Substitutions in an antibody Fv against USP19

The target was human ubiquitin carboxyl-terminal hydrolase 19 (USP19).

Target sequence: LAFVKNDSYEKGPDSVVVHVYVKEICRDTSRVLFREQDFTLIFQTRDGNFLRLHPGCGPHTTFRWQVKLRNLIEPEQCTFCFTASRIDICLRKRQSQRWGGLE

Starting Fv, numbered sequentially along each chain: VH: QVQLVQSGAEVKKPGASVKVSCKASGYTFTDYRIHWVRQAPGQGLEWMGRINPSGGSTKYAPRLQDRVTMTRDTSTSTVYMELSSLRSEDTAVYYCARDEIVGATEVYYFDYWGQGTTVTVSS VL: DVVMTQSPLSLPVTLGQPASISCKSSQSLVYSDGNTYLNWFQQRPGQSPRRLIYKVSNRDSGVPDRFSGSGSGTDFTLKISRVEAEDVGVYYCMQGTHWPYTFGQGTRLEIK

Here is the predicted structure of the unmutated complex.
Amino acid sequence: LAFVKNDSYEKGPDSVVVHVYVKEICRDTSRVLFREQDFTLIFQTRDGNFLRLHPGCGPHTTFRWQVKLRNLIEPEQCTFCFTASRIDICLRKRQSQRWGGLE
Amino acid sequence: QVQLVQSGAEVKKPGASVKVSCKASGYTFTDYRIHWVRQAPGQGLEWMGRINPSGGSTKYAPRLQDRVTMTRDTSTSTVYMELSSLRSEDTAVYYCARDEIVGATEVYYFDYWGQGTTVTVSS
Amino acid sequence: DVVMTQSPLSLPVTLGQPASISCKSSQSLVYSDGNTYLNWFQQRPGQSPRRLIYKVSNRDSGVPDRFSGSGSGTDFTLKISRVEAEDVGVYYCMQGTHWPYTFGQGTRLEIK
Repeated sequence: LAFVKNDSYEKGPDSVVVHVYVKEICRDTSRVLFREQDFTLIFQTRDGNFLRLHPGCGPHTTFRWQVKLRNLIEPEQCTFCFTASRIDICLRKRQSQRWGGLE
Repeated sequence: QVQLVQSGAEVKKPGASVKVSCKASGYTFTDYRIHWVRQAPGQGLEWMGRINPSGGSTKYAPRLQDRVTMTRDTSTSTVYMELSSLRSEDTAVYYCARDEIVGATEVYYFDYWGQGTTVTVSS
Repeated sequence: DVVMTQSPLSLPVTLGQPASISCKSSQSLVYSDGNTYLNWFQQRPGQSPRRLIYKVSNRDSGVPDRFSGSGSGTDFTLKISRVEAEDVGVYYCMQGTHWPYTFGQGTRLEIK
């Protein structure tokens, strides 16, 4: 679907934090779906800079970004938060081990 | 396409137990939670609990937690709901329903429902 | 438990006319993430419930645009702009914000 600017880092032995740099997320229609070894960010946005990079898309367009993860997570212990400037995703690792990368 | 197919109708006596199955197809079974909701004749809907098939974790309505057990079999993509010590007020249609897992928040659900299983408890 | 109160409980409507169903909760349904987890379900005669509206105002896939939801806090409304014969059934609101999850009593919509 869309390429989103992102980064990630490991936060201690149990968590991976992912930042997605899209502004003005429509909270009512946006969410993150977590599965055992992937997540899918589903969102709508009014971020003009983001929308200009996706011709034919607008504020009512639903974007999807799916990431296949290097290791297993606990879906029911993951969280996400929409801020003014980005989306923060916290993945709870199933096993306390270093991943060395998100994917 | 997503389907949830439930086992057939049951007639039980007070004090017995009933075990209703819900077989999932058309999606990855371990990616979604399964909830159970019942509807007594002429009444509204009552949420009973849910199970996450990936690890088998459960959460039950406080009113029923002493009597309800939910299990799953990932090899057959099937969830089971067992209700024990049956009473006449347990007479109802029992539905399974699917929801998405959106992390620690358990508030986004019920996009697909099973056809319902009638359980009748009579003396 | 959060009590969800619907009104009216019985709603006879002439075909082609609008319908409006109220749902009130005994507590605010605004969750700590800022979202409001108020959902609407339709149960046609002899069928399983079907999700119509999630998070107050978002129509589910395949739901006609004559259905709309609105409200905030503790007061919510489902509207049907032009009732059609296929809309006959019982409509439930449901809250997913507070443990345990609870439904309204239902509103039976009929064609008069």

Every structure and binding outcome described here was computed rather than measured.

The first variant, VH R33Y with VL Y31H/S32Y, left predicted affinity about where it was. Neither it nor the starting Fv could be placed reliably on the target, so there were no contacts to compare, and the starting design remained the parent.

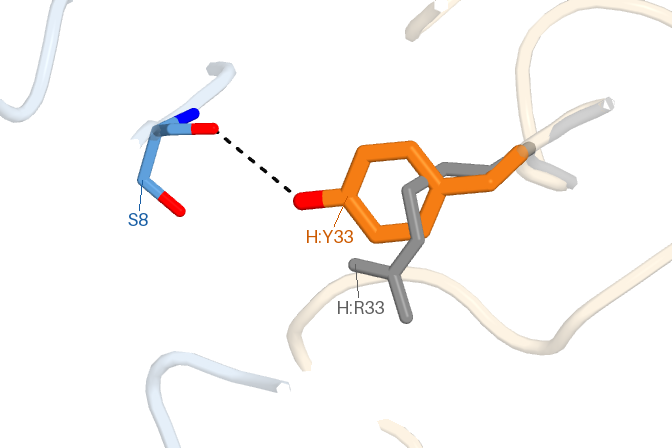
VH R33Y near target S8, with the parent superposed on the variant's pose, the old side chain gray, the new one orange and the target blue. These views use one predicted model apiece and draw its polar contacts as dashes; some don't hold up in repeat predictions, and the text doesn't count them.

With VH R33Y and VL H98Y/Y101P, the modelled interaction was strongly favoured. The Fv now took up a defined position, with VH Y33 lying against target E76, while neither new VL residue made a consistent contact. An aromatic ring can cover the aliphatic part of a glutamate, which made VH Y33 a plausible contributor, although its effect was not isolated. All three substitutions went into the new parent.

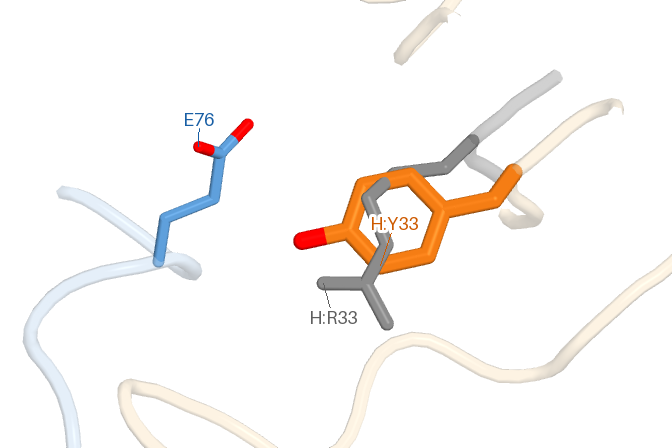
VH R33Y beside target E76.

VH T105W with VL Y98H/P101Y was evaluated next, and the prediction was strongly unfavourable. None of the three positions had touched the target consistently in the parent, yet the defined pose was lost. Tryptophan may have been too bulky for this part of CDR-H3, but its effect could not be separated from the two CDR-L3 reversions.

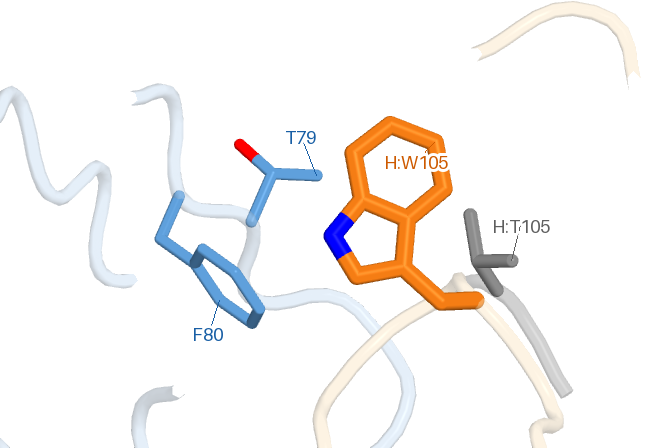
VH T105W with target T79 and F80.

Combining VH K59Y with VL Y98H/P101Y sharply decreased predicted affinity. VH K59, in CDR-H2, had no regular partner on the target, and again the variant could not be placed with confidence. The shared reversions raised the possibility that this parent depended indirectly on its CDR-L3 sequence.

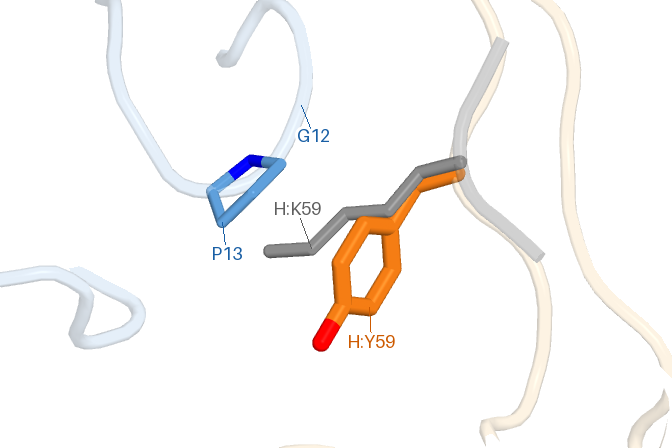
VH K59Y near target G12 and P13, with the parent superposed on the variant's pose.

Under VL Y98Q/W99F/P101Y, the interaction was predicted to be essentially unaffected. These CDR-L3 positions made no lasting contact before or after. Elsewhere, VL N58 gained a hydrogen bond to the backbone of target D28, and VH E106 no longer lay near the like charge of target E76, but that was not enough to displace the parent. Proline at VL 101 was evidently dispensable in this combination.

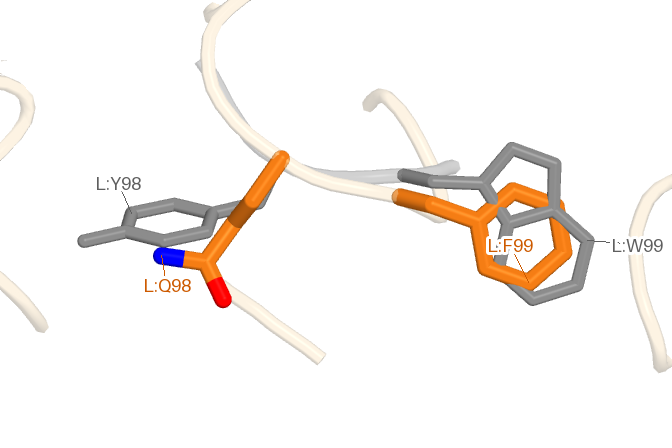
VL Y98Q/W99F, with no target residue near enough to draw.

For VH T105F with VL Y98H/P101Y, the computed effect on binding was strongly unfavourable. No reliable pose remained. Both large aromatics at VH 105 had now fared badly, but always alongside the same VL reversions, so crowding at that position remained a conjecture.

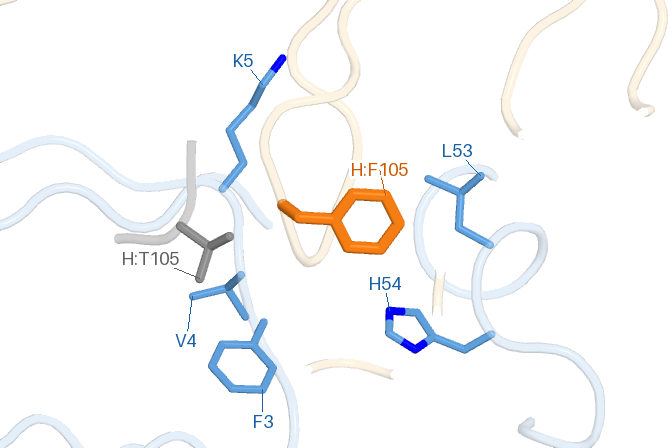
VH T105F near target F3, V4, K5, L53 and H54, with the parent superposed on the variant's pose.

VH N52Y/V102L with VL N58Y slightly increased predicted affinity. In CDR-H2, VH N52 had hydrogen-bonded to target E76; the longer tyrosine bonded to target E36 and rested against P75 and E76, while VH Y33 picked up a hydrogen bond to target E76. In CDR-H3, VH V102 had only grazed target residues 31 to 34 and F80, whereas leucine packed against target R31. In CDR-L2, VL Y58 made fuller contact with target D28 and T29.

The like-charge approach of VH E106 to target E76 disappeared, but so did the packing of VH A104 on target Q77 and the bond from VL K55 to the target R27 backbone. That trade may explain the small gain. All three substitutions were carried forward.

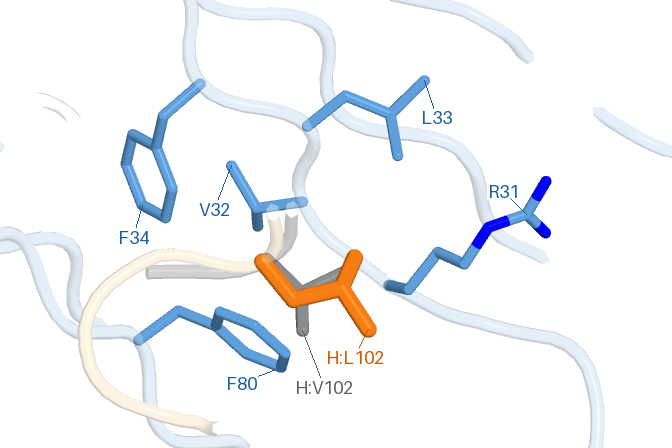
VH V102L with target R31, V32, L33, F34 and F80.

With VH E106P alone, the modelled interaction was disfavoured. Neither residue at this CDR-H3 position engaged the target steadily. VH A104 regained target Q77, but VL N35 lost its bond to the target R27 backbone and VL Y58 came off target T29. Proline restricts the backbone, and in this parent it may have shifted how the neighbouring loops met the target.

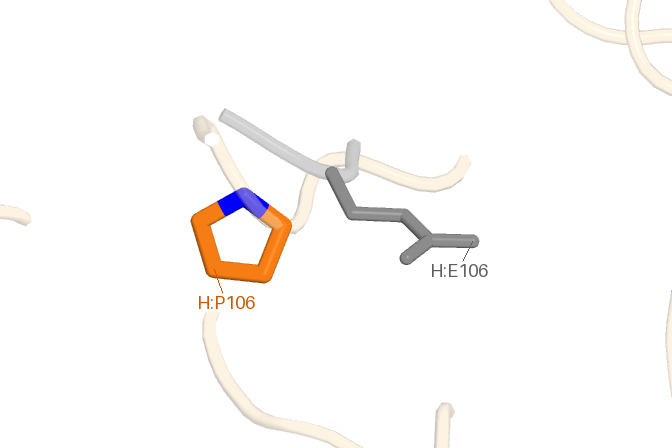
VH E106P, with no target residue near enough to draw.

VH Y52N/L102V with VL N35Y/P101Y was assessed, and the prediction was unfavourable. In CDR-L1, VL N35 had bonded to the backbone of target R27 and D28; tyrosine kept the first bond, added another to R27 and packed against both residues. VL 101 stayed out of contact. The VH reversions gave up the tyrosine's contacts with target E36 and P75, the firmer packing on target R31 and the VH Y33 hydrogen bond, and VH E106 again approached target E76. Whatever VL Y35 offered, the combination fell short.

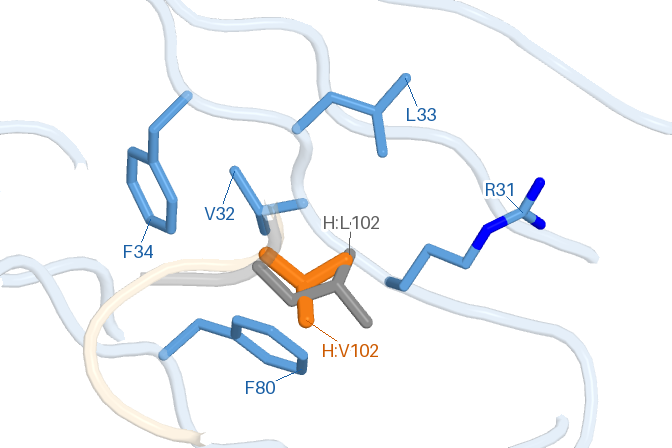
VH L102V against target residues R31 to F34 and F80.

VH Y52N/L102V with VL Y98H did not appreciably alter predicted affinity, and the parent was kept. VH N52 again bonded to target E76 in place of VH Y33, VH V102 only brushed the target strand, and VL H98 found no partner. VH A104 recovered target Q77, and VL K55 replaced VL N35 on the target R27 backbone. Since the same VH reversions were tolerated here, they were unlikely to be the whole explanation for the preceding result.

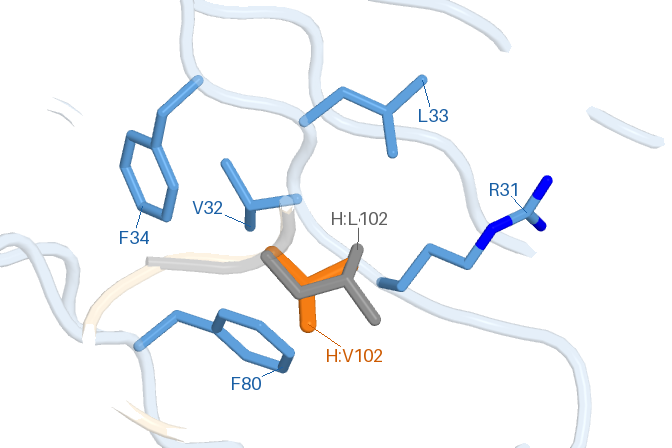
VH L102V beside target R31, V32, L33, F34 and F80.

Under VH S57R with VL Y58R, the interaction was expected to be about unchanged. In CDR-H2, VH 57 exchanged a hydrogen bond to target E76 for a salt bridge, and VL 58 exchanged packing on target D28 and T29 for a salt bridge to D28. Both arginines complemented their acidic partners, but they replaced existing contacts, and surface ion pairs often barely repay their desolvation. Neither was retained.

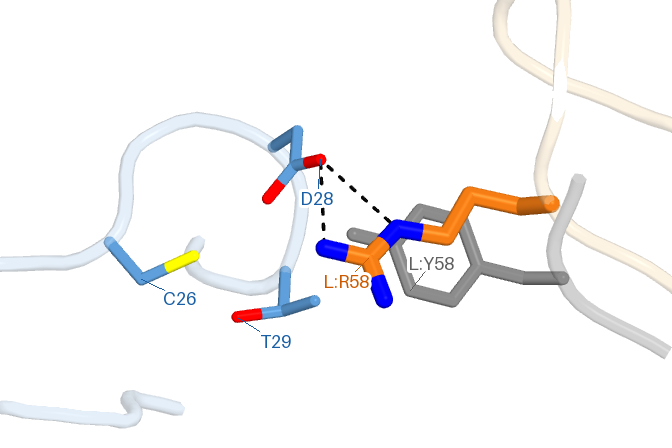
VL Y58R with target C26, D28 and T29.

For VH S57R/E106P, the predicted effect on binding was unfavourable. VH R57 again paired with target E76, and VH P106 had no stable contact. The light chain's contacts were rearranged: VL Y54 gained bonds to the backbone of target R27 and D28 and packed against D28, while VL N35, K55 and Y58 each lost a contact with that loop. This resembled the disturbance seen with the proline alone.

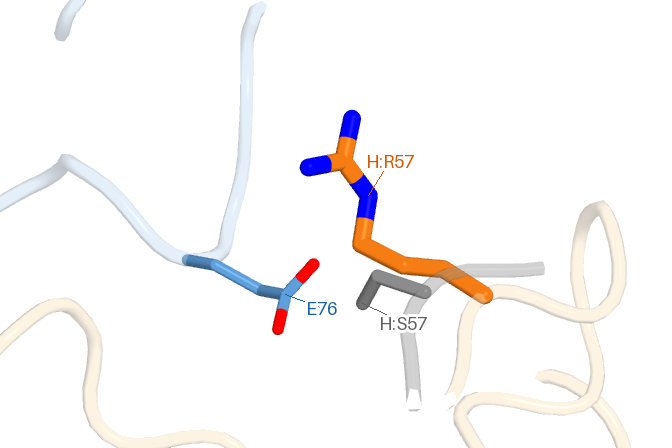
VH S57R beside target E76.

VH E106P with VL Y98H/P101Y slightly increased modelled affinity. None of the three residues held a contact before or after, and VL N35 lost its bond to the target R27 backbone, so the contacts did not explain the gain. The proline had been detrimental alone, and the paired reversions had appeared in poor variants of an earlier parent, which suggested that their effects depended on context. This variant became the parent, with CDR-L3 back at its starting sequence.

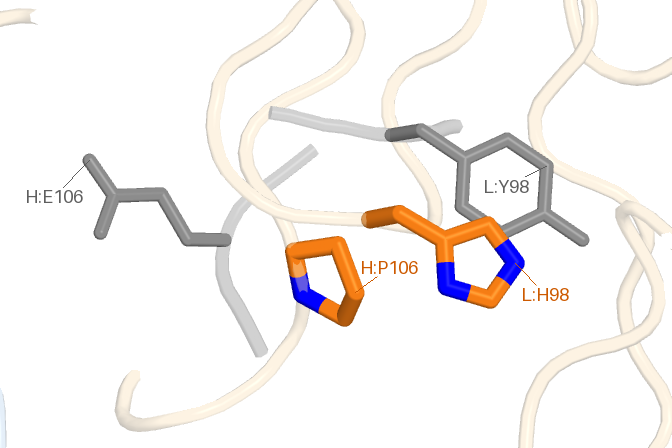
VH E106P and VL Y98H, with no target residue near enough to draw.

With VL Y58N, interaction with the target was predicted to be favoured. The tyrosine had packed against target D28, whereas asparagine only skimmed D28 and T29, and across the interface VH T105 now settled onto target F80. A smaller residue in CDR-L2 may have allowed CDR-H3 to seat better in this background. The reversion was carried forward.

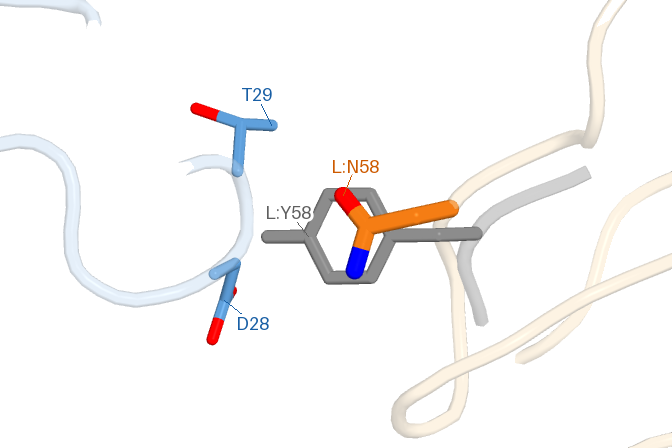
VL Y58N with target D28 and T29.

VH S57R/L102V/P106E was evaluated, and the prediction was strongly unfavourable. VH R57 formed salt bridges with both target E74 and E76, but valine at VH 102 reduced the leucine's packing on target R31 and L33 to glancing contacts, and VH T105 left target F80. VH E106 made no consistent contact. The added charge pairing apparently could not make up for a looser CDR-H3, although no single substitution could be blamed.

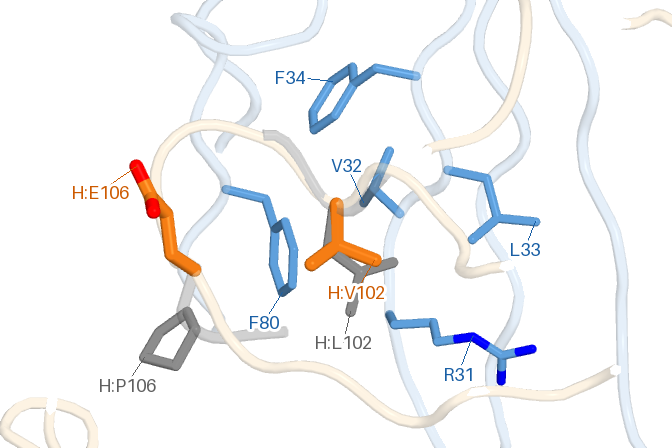
VH L102V/P106E with target R31 to F34 and F80.

Within CDR-H3, VH I101S/Y109W greatly decreased predicted affinity. VH I101 had made a main-chain hydrogen bond with target F34 and packed against P75, while VH Y109 had lain against target R31. The variant had no dependable pose. Serine could in principle keep the backbone bond but offers little hydrophobic surface, and tryptophan needs more room than tyrosine; either or both could have been responsible.

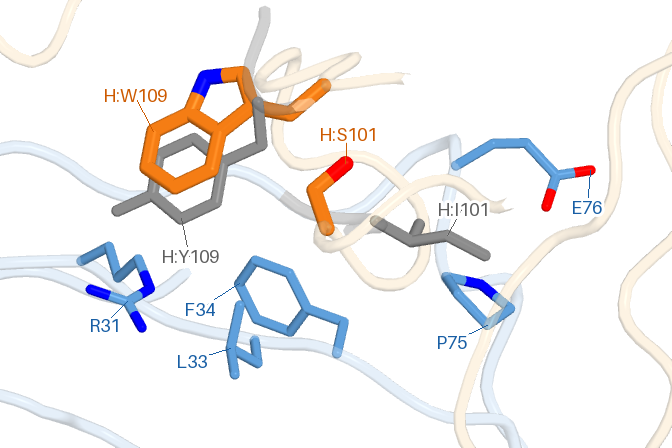
VH I101S/Y109W with target R31, L33, F34, P75 and E76.

Under VH Y52H/L102V/P106E, the modelled interaction was strongly disfavoured. The Fv could no longer be placed reliably. Histidine might not span target E36, P75 and E76 as the tyrosine had, but this was also the second large loss involving VH L102V/P106E, which cast suspicion on that pair.

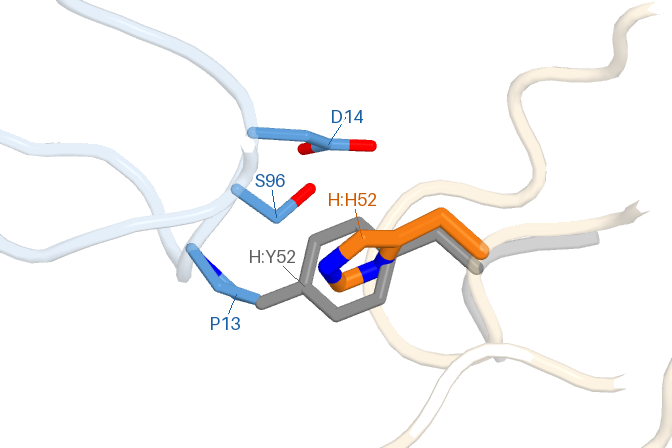
VH Y52H near target P13, D14 and S96, with the parent superposed on the variant's pose.

For VH Y52N alone, the computed effect on binding was slightly unfavourable. Asparagine bonded to and packed against target E76, but the contacts with target E36 and P75 went, as did the hydrogen bond from VH Y33 to target E76. This isolated a modest advantage for tyrosine, probably from its reach across two target segments.

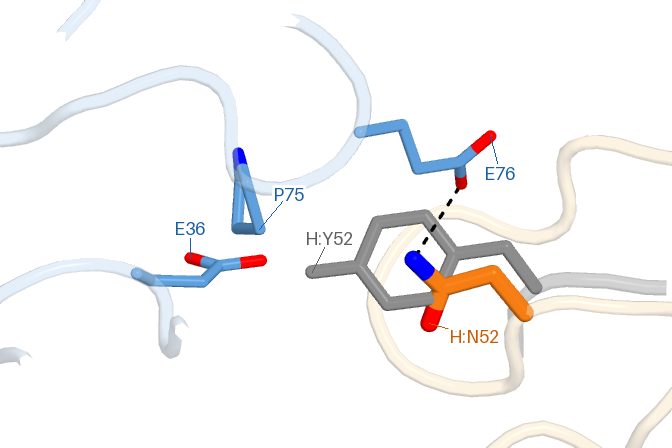
VH Y52N with target E36, P75 and E76.

VH Y33H/S54N/A104G sharply decreased predicted affinity. In the parent, VH Y33 had bonded to and covered target E76, VH S54 had bonded to target E36, and VH A104 had made a main-chain hydrogen bond with target C78. With all three heavy-chain CDRs altered, no convincing pose remained. Glycine may have loosened CDR-H3, and the other two substitutions may have spoiled hydrogen-bond geometry, but their shares were unresolved.

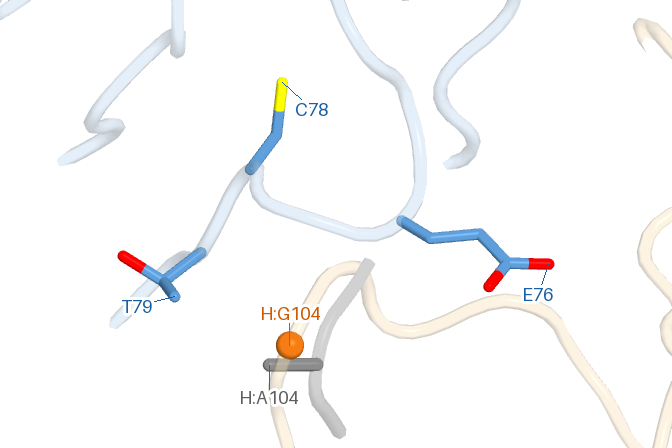
VH A104G with target E76, C78 and T79.

The best design was therefore the parent obtained with VL Y58N. It carried VH R33Y/N52Y/V102L/E106P and the original light chain, and it was predicted to bind far better than the starting Fv, with moderate confidence in the modelled interface.

Final sequence: VH: QVQLVQSGAEVKKPGASVKVSCKASGYTFTDYYIHWVRQAPGQGLEWMGRIYPSGGSTKYAPRLQDRVTMTRDTSTSTVYMELSSLRSEDTAVYYCARDEILGATPVYYFDYWGQGTTVTVSS VL: DVVMTQSPLSLPVTLGQPASISCKSSQSLVYSDGNTYLNWFQQRPGQSPRRLIYKVSNRDSGVPDRFSGSGSGTDFTLKISRVEAEDVGVYYCMQGTHWPYTFGQGTRLEIK

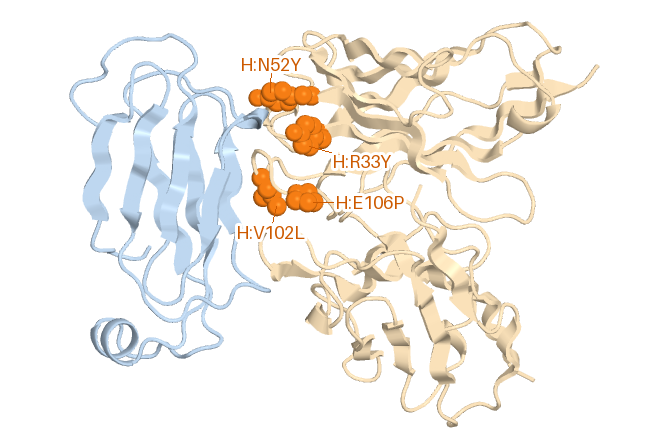
The final complex, with the target pale blue, the binder pale orange and side chains that differ from the start as orange spheres.

The predictions favoured a binder that held USP19 mainly through VH. Target E76 was surrounded by tyrosines at VH 33 and 52, a salt bridge from VH R50 and a hydrogen bond from VH S57, while the hydroxyls of VH Y52 and S54 engaged target E36 and VH D31 lay against target R35. In CDR-H3, the preferred arrangement had hydrophobic VH I101 and L102 on target P75, R31 and L33, main-chain bonds from VH I101 and A104 to target F34 and C78, and the compact VH T105 on target F80. Acidic VH E100 and aromatic VH Y109 also held target R31. VH P106 belonged to the best combination but was not helpful in every background.

The light chain's favoured role was smaller, with VL D33 and K55 on the target R27 and D28 loop and asparagine preferred to tyrosine at VL 58. The models gave no reason to add arginines merely to make salt bridges. They also argued against combinations that trimmed VH 101, 102 or 104 or enlarged VH 105 or 109, although those substitutions were only seen alongside others.